Scientist: The binder covers a largely helical surface on the HTH-type transcriptional regulator LutR, where the start of the chain lies near a later helix and the tail.

The target sequence is: MQICQRLLMGIFLHTYEAGQKLTVQPLAEQLNVSRTPVREALMELESLGLVDLLPNKGAVVRPFGPNEVREIFHVRRVLEREAAYCAAGTIPVSILEELRSKLKELIAAKKNTLYGSATRELDKKLHSIIAQHCGNQRLLKEISRYSTIYQALADAYYMLLESSERYLRPEENEEHLAIVEALLLGNSEKARDAMEFHLGQAVEAYIGDRFIGSDDSLENN

The starting minibinder, 87 residues long, is: MKKVKKLKKLIRQFLVALYENRGHEEAKAQAKKLMKLYRKLNDPDFDEKDAKKILKALKKILKQAKKKFGNKKAYKEVDKLIKEIDK

The predicted pose of the binder on its target:
Amino acid sequence: MQICQRLLMGIFLHTYEAGQKLTVQPLAEQLNVSRTPVREALMELESLGLVDLLPNKGAVVRPFGPNEVREIFHVRRVLEREAAYCAAGTIPVSILEELRSKLKELIAAKKNTLYGSATRELDKKLHSIIAQHCGNQRLLKEISRYSTIYQALADAYYMLLESSERYLRPEENEEHLAIVEALLLGNSEKARDAMEFHLGQAVEAYIGDRFIGSDDSLENN
Amino acid sequence: MKKVKKLKKLIRQFLVALYENRGHEEAKAQAKKLMKLYRKLNDPDFDEKDAKKILKALKKILKQAKKKFGNKKAYKEVDKLIKEIDK
């Protein structure tokens, strides 16, 4: 798991370039780990469409840029809006009230150095709770697979954008609150619509001139 | 131009190396410094005569990172890129 996230960071920041062959033994040495977890990480990346496995000893890195981010978020939107629809009325009220309280506190607080990390933690918890309570184990599994990609992307986003004096969209926690309130009402359609809106807005944070390496696209250079 | 691309790659590799310490305040501070240098290199008006100043700053940040977080294999690729740029 941790090795997969380290390789994802290399792909996102283009230190592993499109078309580059990743070989198990050099990666194991670079990462100071044995070969087995490297092989497992490459298999996971292949299942997520980020590398193509080679028959003998590794993988080839697939292109990664704004189009790939849009495609990942499109799949995420389809899966998670349905999970929100199905989870309405099934999540314990005490869990939803705790989330609402924390979100209201965060919205009321002025932005500071911890705002981004607190927002990320609530984001992870909200999406996880919805998936866990959607009543469909196969939907939960697919959402969990994709969470590996966008958790690593979110980590990169917060690290890089906080350092650039711009950070998290101020509207994100309001969007999270709208989802929680729809879930508290038990309104499936409102929960689906709120999740779809939120994820449609979230993708824009990762695209454009804020995406490190996009001006160095391998296709253009 | 070729030196600018190598400096950008060095910064990206340095950021990957810092990712293992992403919760640490010093790693965040170093990432801020690296991103400021990266934005200078992205400026279409960047004067390549200043490339040596950028490299010098990166070496200083790397020395501080190695002291704080140890000399990990993650910085091996950063060291390699520095040698290539110095040639």
């Amino acid at each position: 798991m941790q090795i997969c996230q380290r390789l994802l960071m290399g792909i996102f920041l283009h230190t592993y370039e499109a078309g580059q062959k990743l070989t198990v033994q050099p990666l194991a040495e670079q990462l100071n780990v044995s070969r087995t977890p490297v092989r497992e990480a490459l298999m996971e990346l292949e299942s997520l469409g980020l590398v193509d496995l080679l028959p003998n000893k590794g993988a080839v890195v697939r292109p990664f840029g704004p189009n790939e981010v849009r495609e990942i978020f499109h799949v995420r939107r389809v899966l998670e809006r349905e999970a929100a629809y199905c989870a309405a009325g099934t999540i314990p009220v005490s869990i939803l009230e705790e989330l609402r309280s924390k979100l209201k506190e965060l919205i009321a607080a002025k932005k500071n150095t911890l705002y981004g990390s607190a927002t990320r933690e609530l984001d992870k918890k909200l999406h996880s709770i919805i998936a866990q309570h959607c009543g469909n184990q196969r939907l939960l599994k697919e959402i969990s697979r994709y969470s590996t990609i966008y958790q690593a992307l979110a980590d990169a986003y917060y690290m890089l954008l906080e350092s650039s004096e711009r950070y998290l969209r101020p509207e994100e926690n309001e969007e999270h609150l709208a989802i929680v309130e729809a879930l508290l009402l038990g309104n499936s359609e409102k929960a689906r619509d709120a999740m779809e809106f939120h994820l449609g807005q979230a993708v824009e944070a990762y695209i454009g001139d804020r995406f490190i390496g996009s001006d160095d696209s391998l296709e253009n250079n | 131009m070729k030196k600018v691309k190598k400096l950008k790659k060095l910064i990206r590799q340095f950021l990957v190396a810092l990712y293992e310490n992403r919760g640490h305040e010093e790693a965040k501070a170093q990432a801020k410094k690296l991103m400021k240098l990266y934005r200078k290199l992205n400026d279409p008006d960047f004067d390549e005569k200043d490339a040596k100043k950028i490299l010098k700053a990166l070496k200083k940040i790397l020395k501080q990172a190695k002291k704080k977080f140890g000399n990990k294999k993650a910085y091996k690729e950063v060291d390699k890129l520095i040698k290539e740029i110095d040639k």

Colleague: Every structure and outcome here is computed, and none is measured. The binder's first helix rests against target M9, L13, T15 and L160, and its second against M159, L160 and S163. That design is our initial baseline.

Scientist: Could K5N with A74T weaken the interaction?

Colleague: Unlikely; predicted binding stays similar, so the baseline stands. Neither position, in the first helix and a loop respectively, holds a steady target contact before or after.

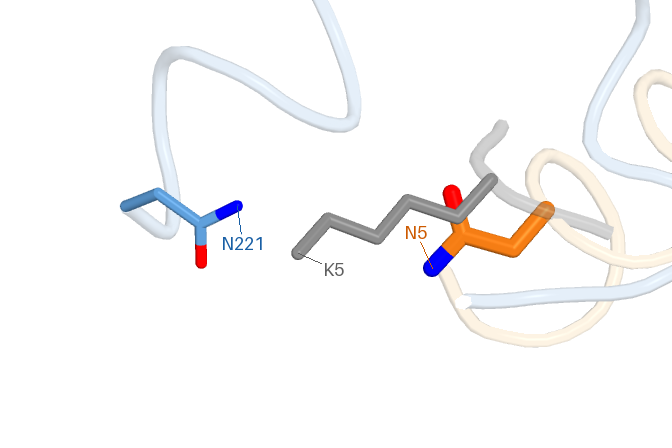
K5N near target N221, with the old side chain gray, the new one orange and target residues blue. Here and below, any dashes link polar atoms that lie close in one sampled model; some don't hold up in repeat predictions, and the text doesn't count them.

Scientist: Is N42Q with E77D likely to gain or lose affinity?

Colleague: Neither; predicted affinity holds, and the baseline stays. In the second helix, binder Q42 only grazes target D215. In the fourth, D77 turns a marginal contact with target Q30 into a hydrogen bond, without evident benefit.

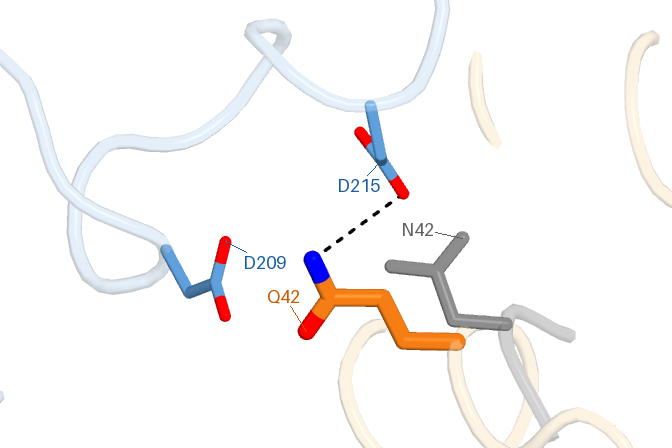
N42Q with target D209 and D215.

Scientist: How does A31V fare against the baseline?

Colleague: It is predicted to fare better and becomes the baseline. Alanine at this second-helix position touches target M159, while valine also reaches L160. Its extra methyl groups probably bury more of that hydrophobic patch.

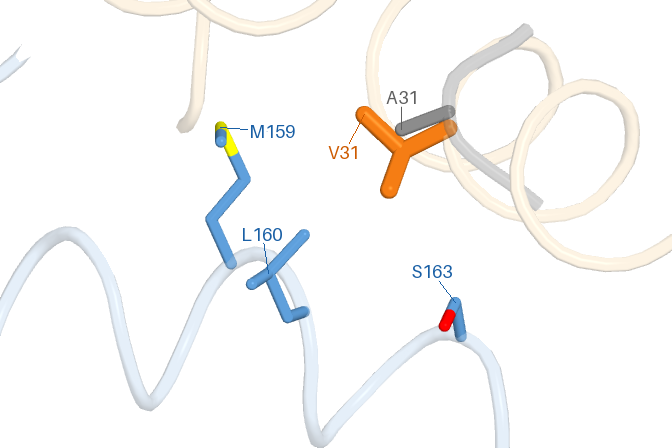
A31V with target M159, L160 and S163.

Scientist: Do K5R and M35S favour or disfavour complex formation?

Colleague: They favour it in the model, and both are kept. Binder R5 makes no steady contact. In the second helix, M35 lies against target L160, whereas S35 hydrogen-bonds to the backbone of L160 and E162. The pose shifts, and binder L15 gains contact with target M159. A small hydroxyl may let the helix settle against exposed backbone, though neither replacement is tested alone.

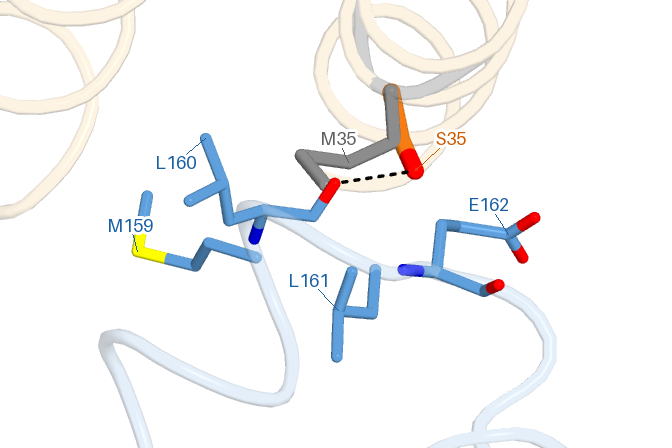
M35S with target M159, L160, L161 and E162, the old binder laid onto the new pose.

Scientist: Is E77I enhancing, neutral or detrimental for affinity?

Colleague: Detrimental, by prediction, so it is dropped. Isoleucine rests against target Q30, which glutamate only brushes, but it cannot hydrogen-bond to that amide. Binder S35 also switches a backbone bond from target L160 to M159. Position 77 may prefer a polar group.

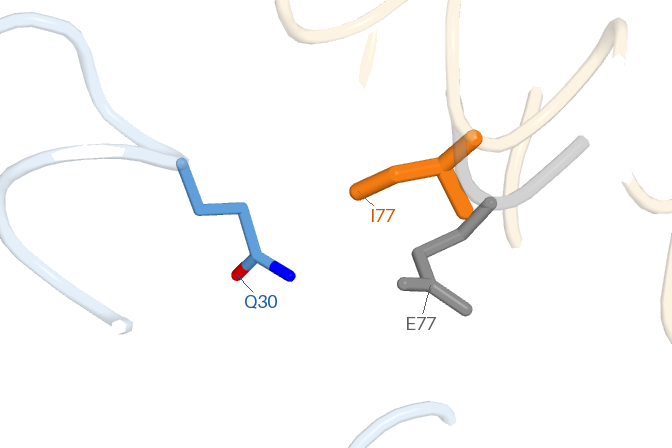
E77I with target Q30.

Scientist: How would binding shift with Q13F and K36E?

Colleague: It is expected to strengthen, and this variant becomes the baseline. In the first helix, F13 keeps glutamine's contact with target T15 but offers a broader nonpolar face. In the second, E36 lies against target S163 and bonds to it through its own backbone, where lysine has no steady contact. Binder S35 also gains a bond to S163. Either replacement could be responsible.

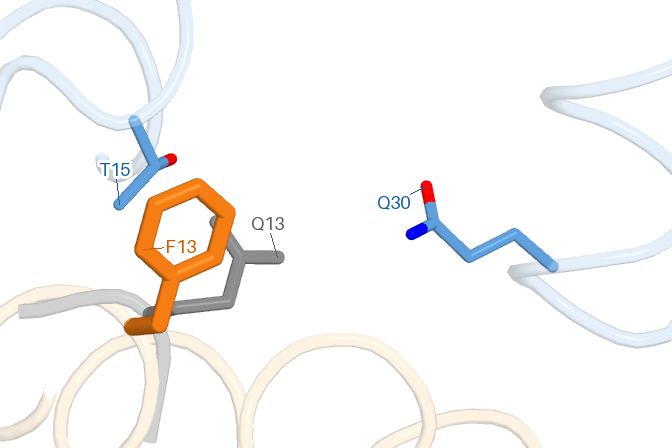
Q13F with target T15 and Q30.

Scientist: Could K8R weaken the interaction?

Colleague: Unlikely; modelled binding is similar, and we keep K8. Arginine forms a salt bridge from the first helix to target D216, which lysine lacks in this baseline. The pair may be too exposed to water to add much.

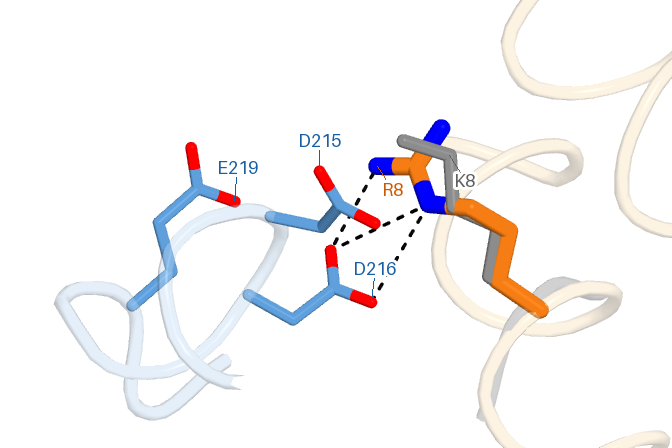
K8R with target D215, D216 and E219.

Scientist: Would R12V with E20D gain or lose affinity?

Colleague: It is predicted to lose affinity and is set aside. From the first helix, binder R12 hydrogen-bonds to the backbone of target L13 and I212, lies against L160 and pairs with D216. Valine merely touches L13. In the following loop, D20 retains glutamate's salt bridge to target R6, so losing arginine is the likelier cause.

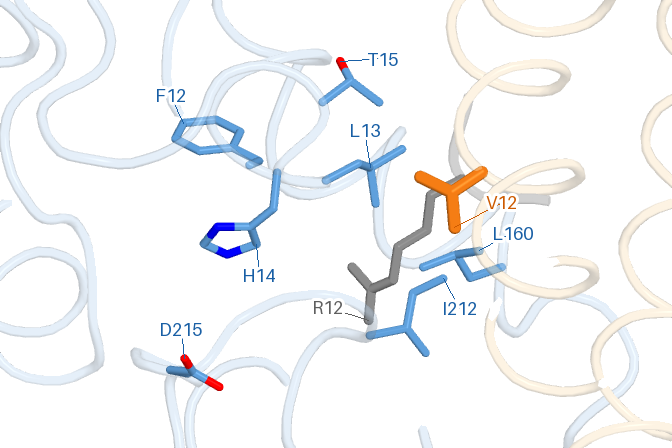
R12V with target F12, L13, H14, T15, L160, I212 and D215.

Scientist: How does S35D with E36L fare?

Colleague: Far worse in the prediction, so the baseline stays. Binder D35 finds a salt bridge with target R166 but gives up serine's hydrogen bonds to L160, E162 and S163. Binder L36 loses the S163 contact too. Aspartate cannot donate to backbone carbonyls as a hydroxyl can, which may explain part of the loss.

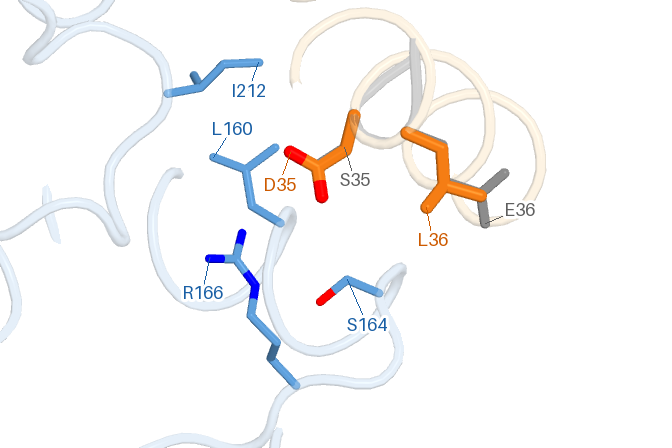
S35D and E36L with target L160, S164, R166 and I212, the old binder laid onto the new pose.

Scientist: Does R39E favour or disfavour complex formation?

Colleague: Neither, according to the model, and it is not adopted. Both side chains reach from the second helix to target S164, so charge seems to matter little here.

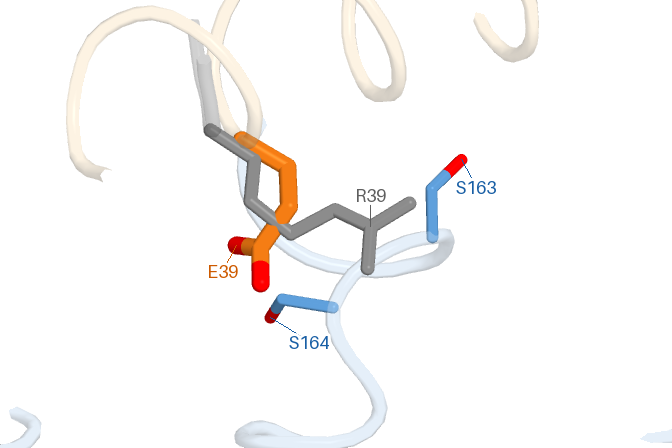
R39E with target S163 and S164.

Scientist: How would you classify R22T's effect on affinity?

Colleague: As detrimental in the prediction, so R22 stays. This binder loop arginine forms a salt bridge with target D155, despite the nearby positive charge of target K124. Threonine, short and neutral, makes no steady contact, and binder S35 loses its bonds to the target backbone. The bridge may help hold the whole binder in position.

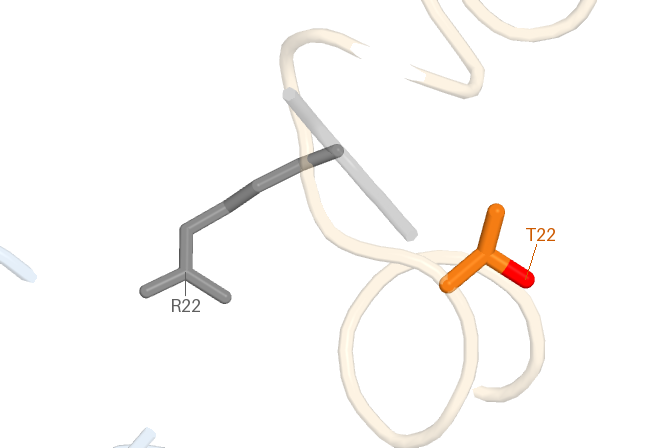
R22T, the old binder laid onto the new pose, with no target residue close enough to draw.

Scientist: How would binding shift with K28R and S35D?

Colleague: It is expected to weaken greatly, and both are discarded. In the second helix, R28 gains a salt bridge to target E162, where lysine has no steady contact, and D35 pairs with target R210. But serine's hydrogen bonds disappear and the pose shifts. Both variants carrying S35D fall sharply, which implicates it without isolating it.

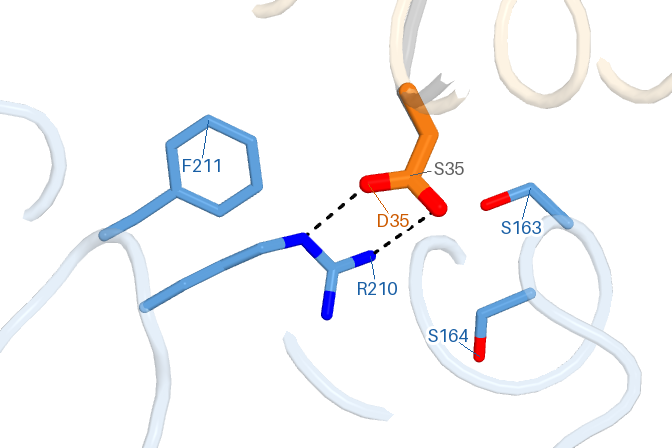
S35D with target S163, S164, R210 and F211, the old binder laid onto the new pose.

Scientist: Could R12Q with F13M weaken the interaction?

Colleague: Yes, predicted binding is far weaker, so the baseline stands. Binder M13 still touches target T15, but Q12 only rests against target L13, losing arginine's backbone bonds and D216 bridge. As with valine, arginine's reach and charge are probably missed, though losing the phenylalanine ring may contribute.

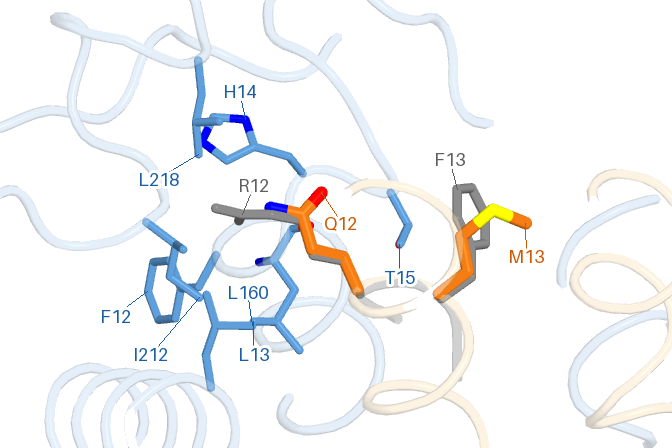
R12Q and F13M with target F12, L13, H14, T15, L160, I212 and L218.

Scientist: Is L15W likely to gain or lose affinity?

Colleague: It is predicted to lose a great deal, so leucine stays. Tryptophan keeps this first-helix position's contacts with target M159 and L160 and adds L13. However, binder V16 loses L13, and binder S35 loses its bond to L160. The large ring probably crowds a site that leucine already fills.

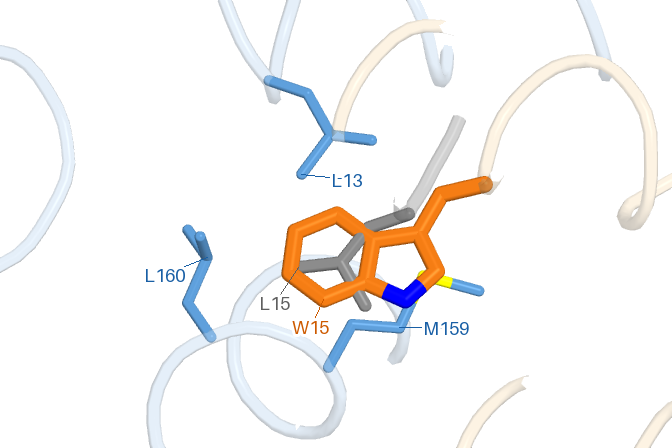
L15W with target L13, M159 and L160.

Scientist: How does Y38V fare?

Colleague: Far worse in the model, and it is dropped. From the second helix, tyrosine lays its ring against target L160 and hydrogen-bonds to D215. Valine does neither, apparently being too short to cover that hydrophobic surface.

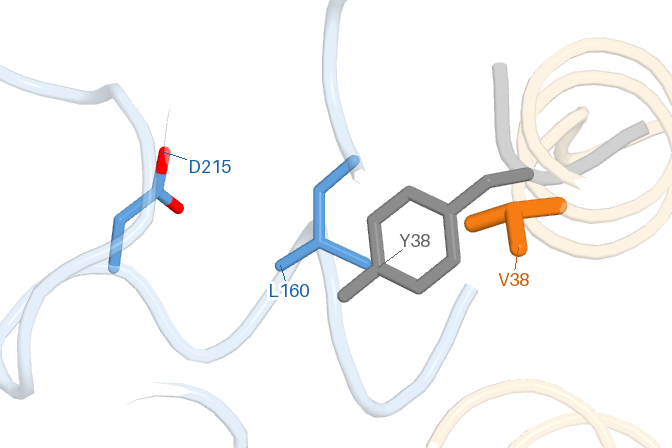
Y38V with target L160 and D215.

Scientist: Do R39A and E77D favour or disfavour complex formation?

Colleague: They are predicted to favour it, giving a new baseline. Binder A39 gives up the contact with target S164, while D77 hydrogen-bonds to target Q30, where glutamate now has no steady contact. Binder Y38 gains target L161, and binder K32 a backbone bond to S163. Trimming position 39 may let the helix settle closer. E77D brings no gain in its earlier pairing, so the credit remains uncertain.

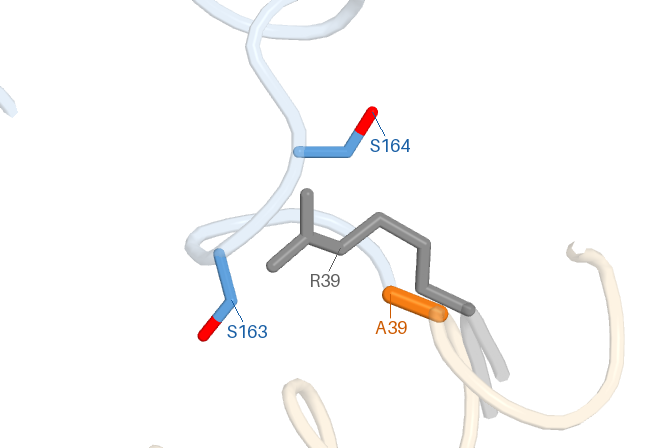
R39A with target S163 and S164.

Scientist: Is E20M enhancing, neutral or detrimental?

Colleague: Detrimental to predicted affinity, so E20 stays. Glutamate here touches target M1, while methionine reaches R6, L7, Y16, Q30 and L31. Meanwhile, binder V16 loses target R6, Y19 loses Q5, and K32 loses its S163 bond. The new packing may pull neighbouring residues out of place.

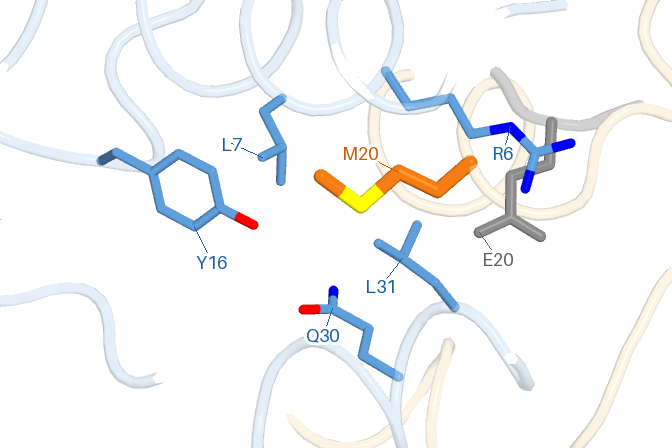
E20M with target R6, L7, Y16, Q30 and L31, the old binder laid onto the new pose.

Scientist: How would binding shift with K9R?

Colleague: No shift is predicted, and the baseline stays. Neither side chain at this first-helix position makes a steady target contact, and the charge is unchanged.

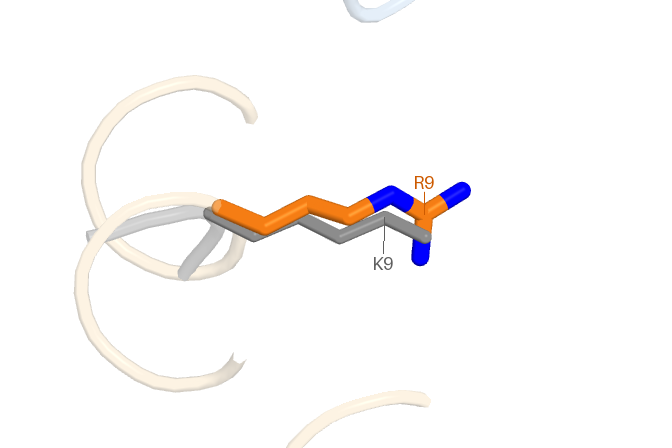
K9R, with no target residue close enough to draw.

Scientist: Which design comes out best overall?

Colleague: The one carrying K5R, Q13F, A31V, M35S, K36E, R39A and E77D. It is predicted to bind far better than the start, with a confidently modelled interface.

Its sequence is: MKKVRKLKKLIRFFLVALYENRGHEEAKAQVKKLSELYAKLNDPDFDEKDAKKILKALKKILKQAKKKFGNKKAYKDVDKLIKEIDK

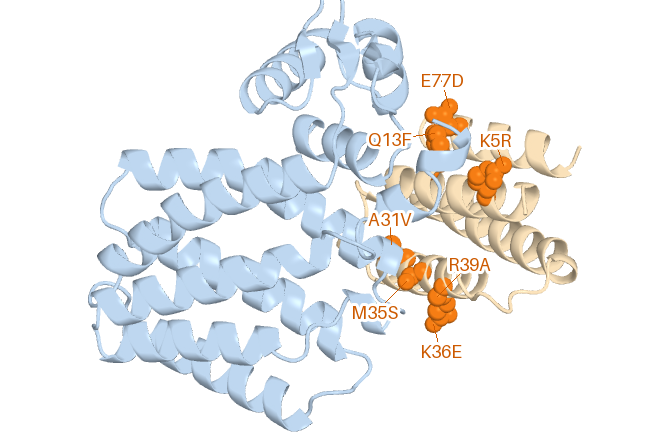
The final complex, target pale blue and binder pale orange, with side chains that differ from the start as orange spheres.

Scientist: What does this target want from a binder?

Colleague: The predictions favour well-fitted nonpolar side chains over target M159 and L160: leucine at binder position 15, valine at 31 and tyrosine at 38. Binder F13, V16 and Y19 cover the neighbouring surface around target M9, L13 and T15, though V16 and Y19 are never varied.

Around that core, they favour arginine at binder position 12 for the target's L13 backbone and D216, and arginine at 22 for D155. Serine at 35 suits the backbone from target L160 to S163. With less certainty, glutamate suits binder position 36, alanine 39 and aspartate 77.

They argue against tryptophan at 15, methionine at 20, isoleucine at 77, shortening R12, R22 or Y38, and probably aspartate at 35. Extra contacts or salt bridges offer little predicted benefit when they displace the ones already holding the binder in place.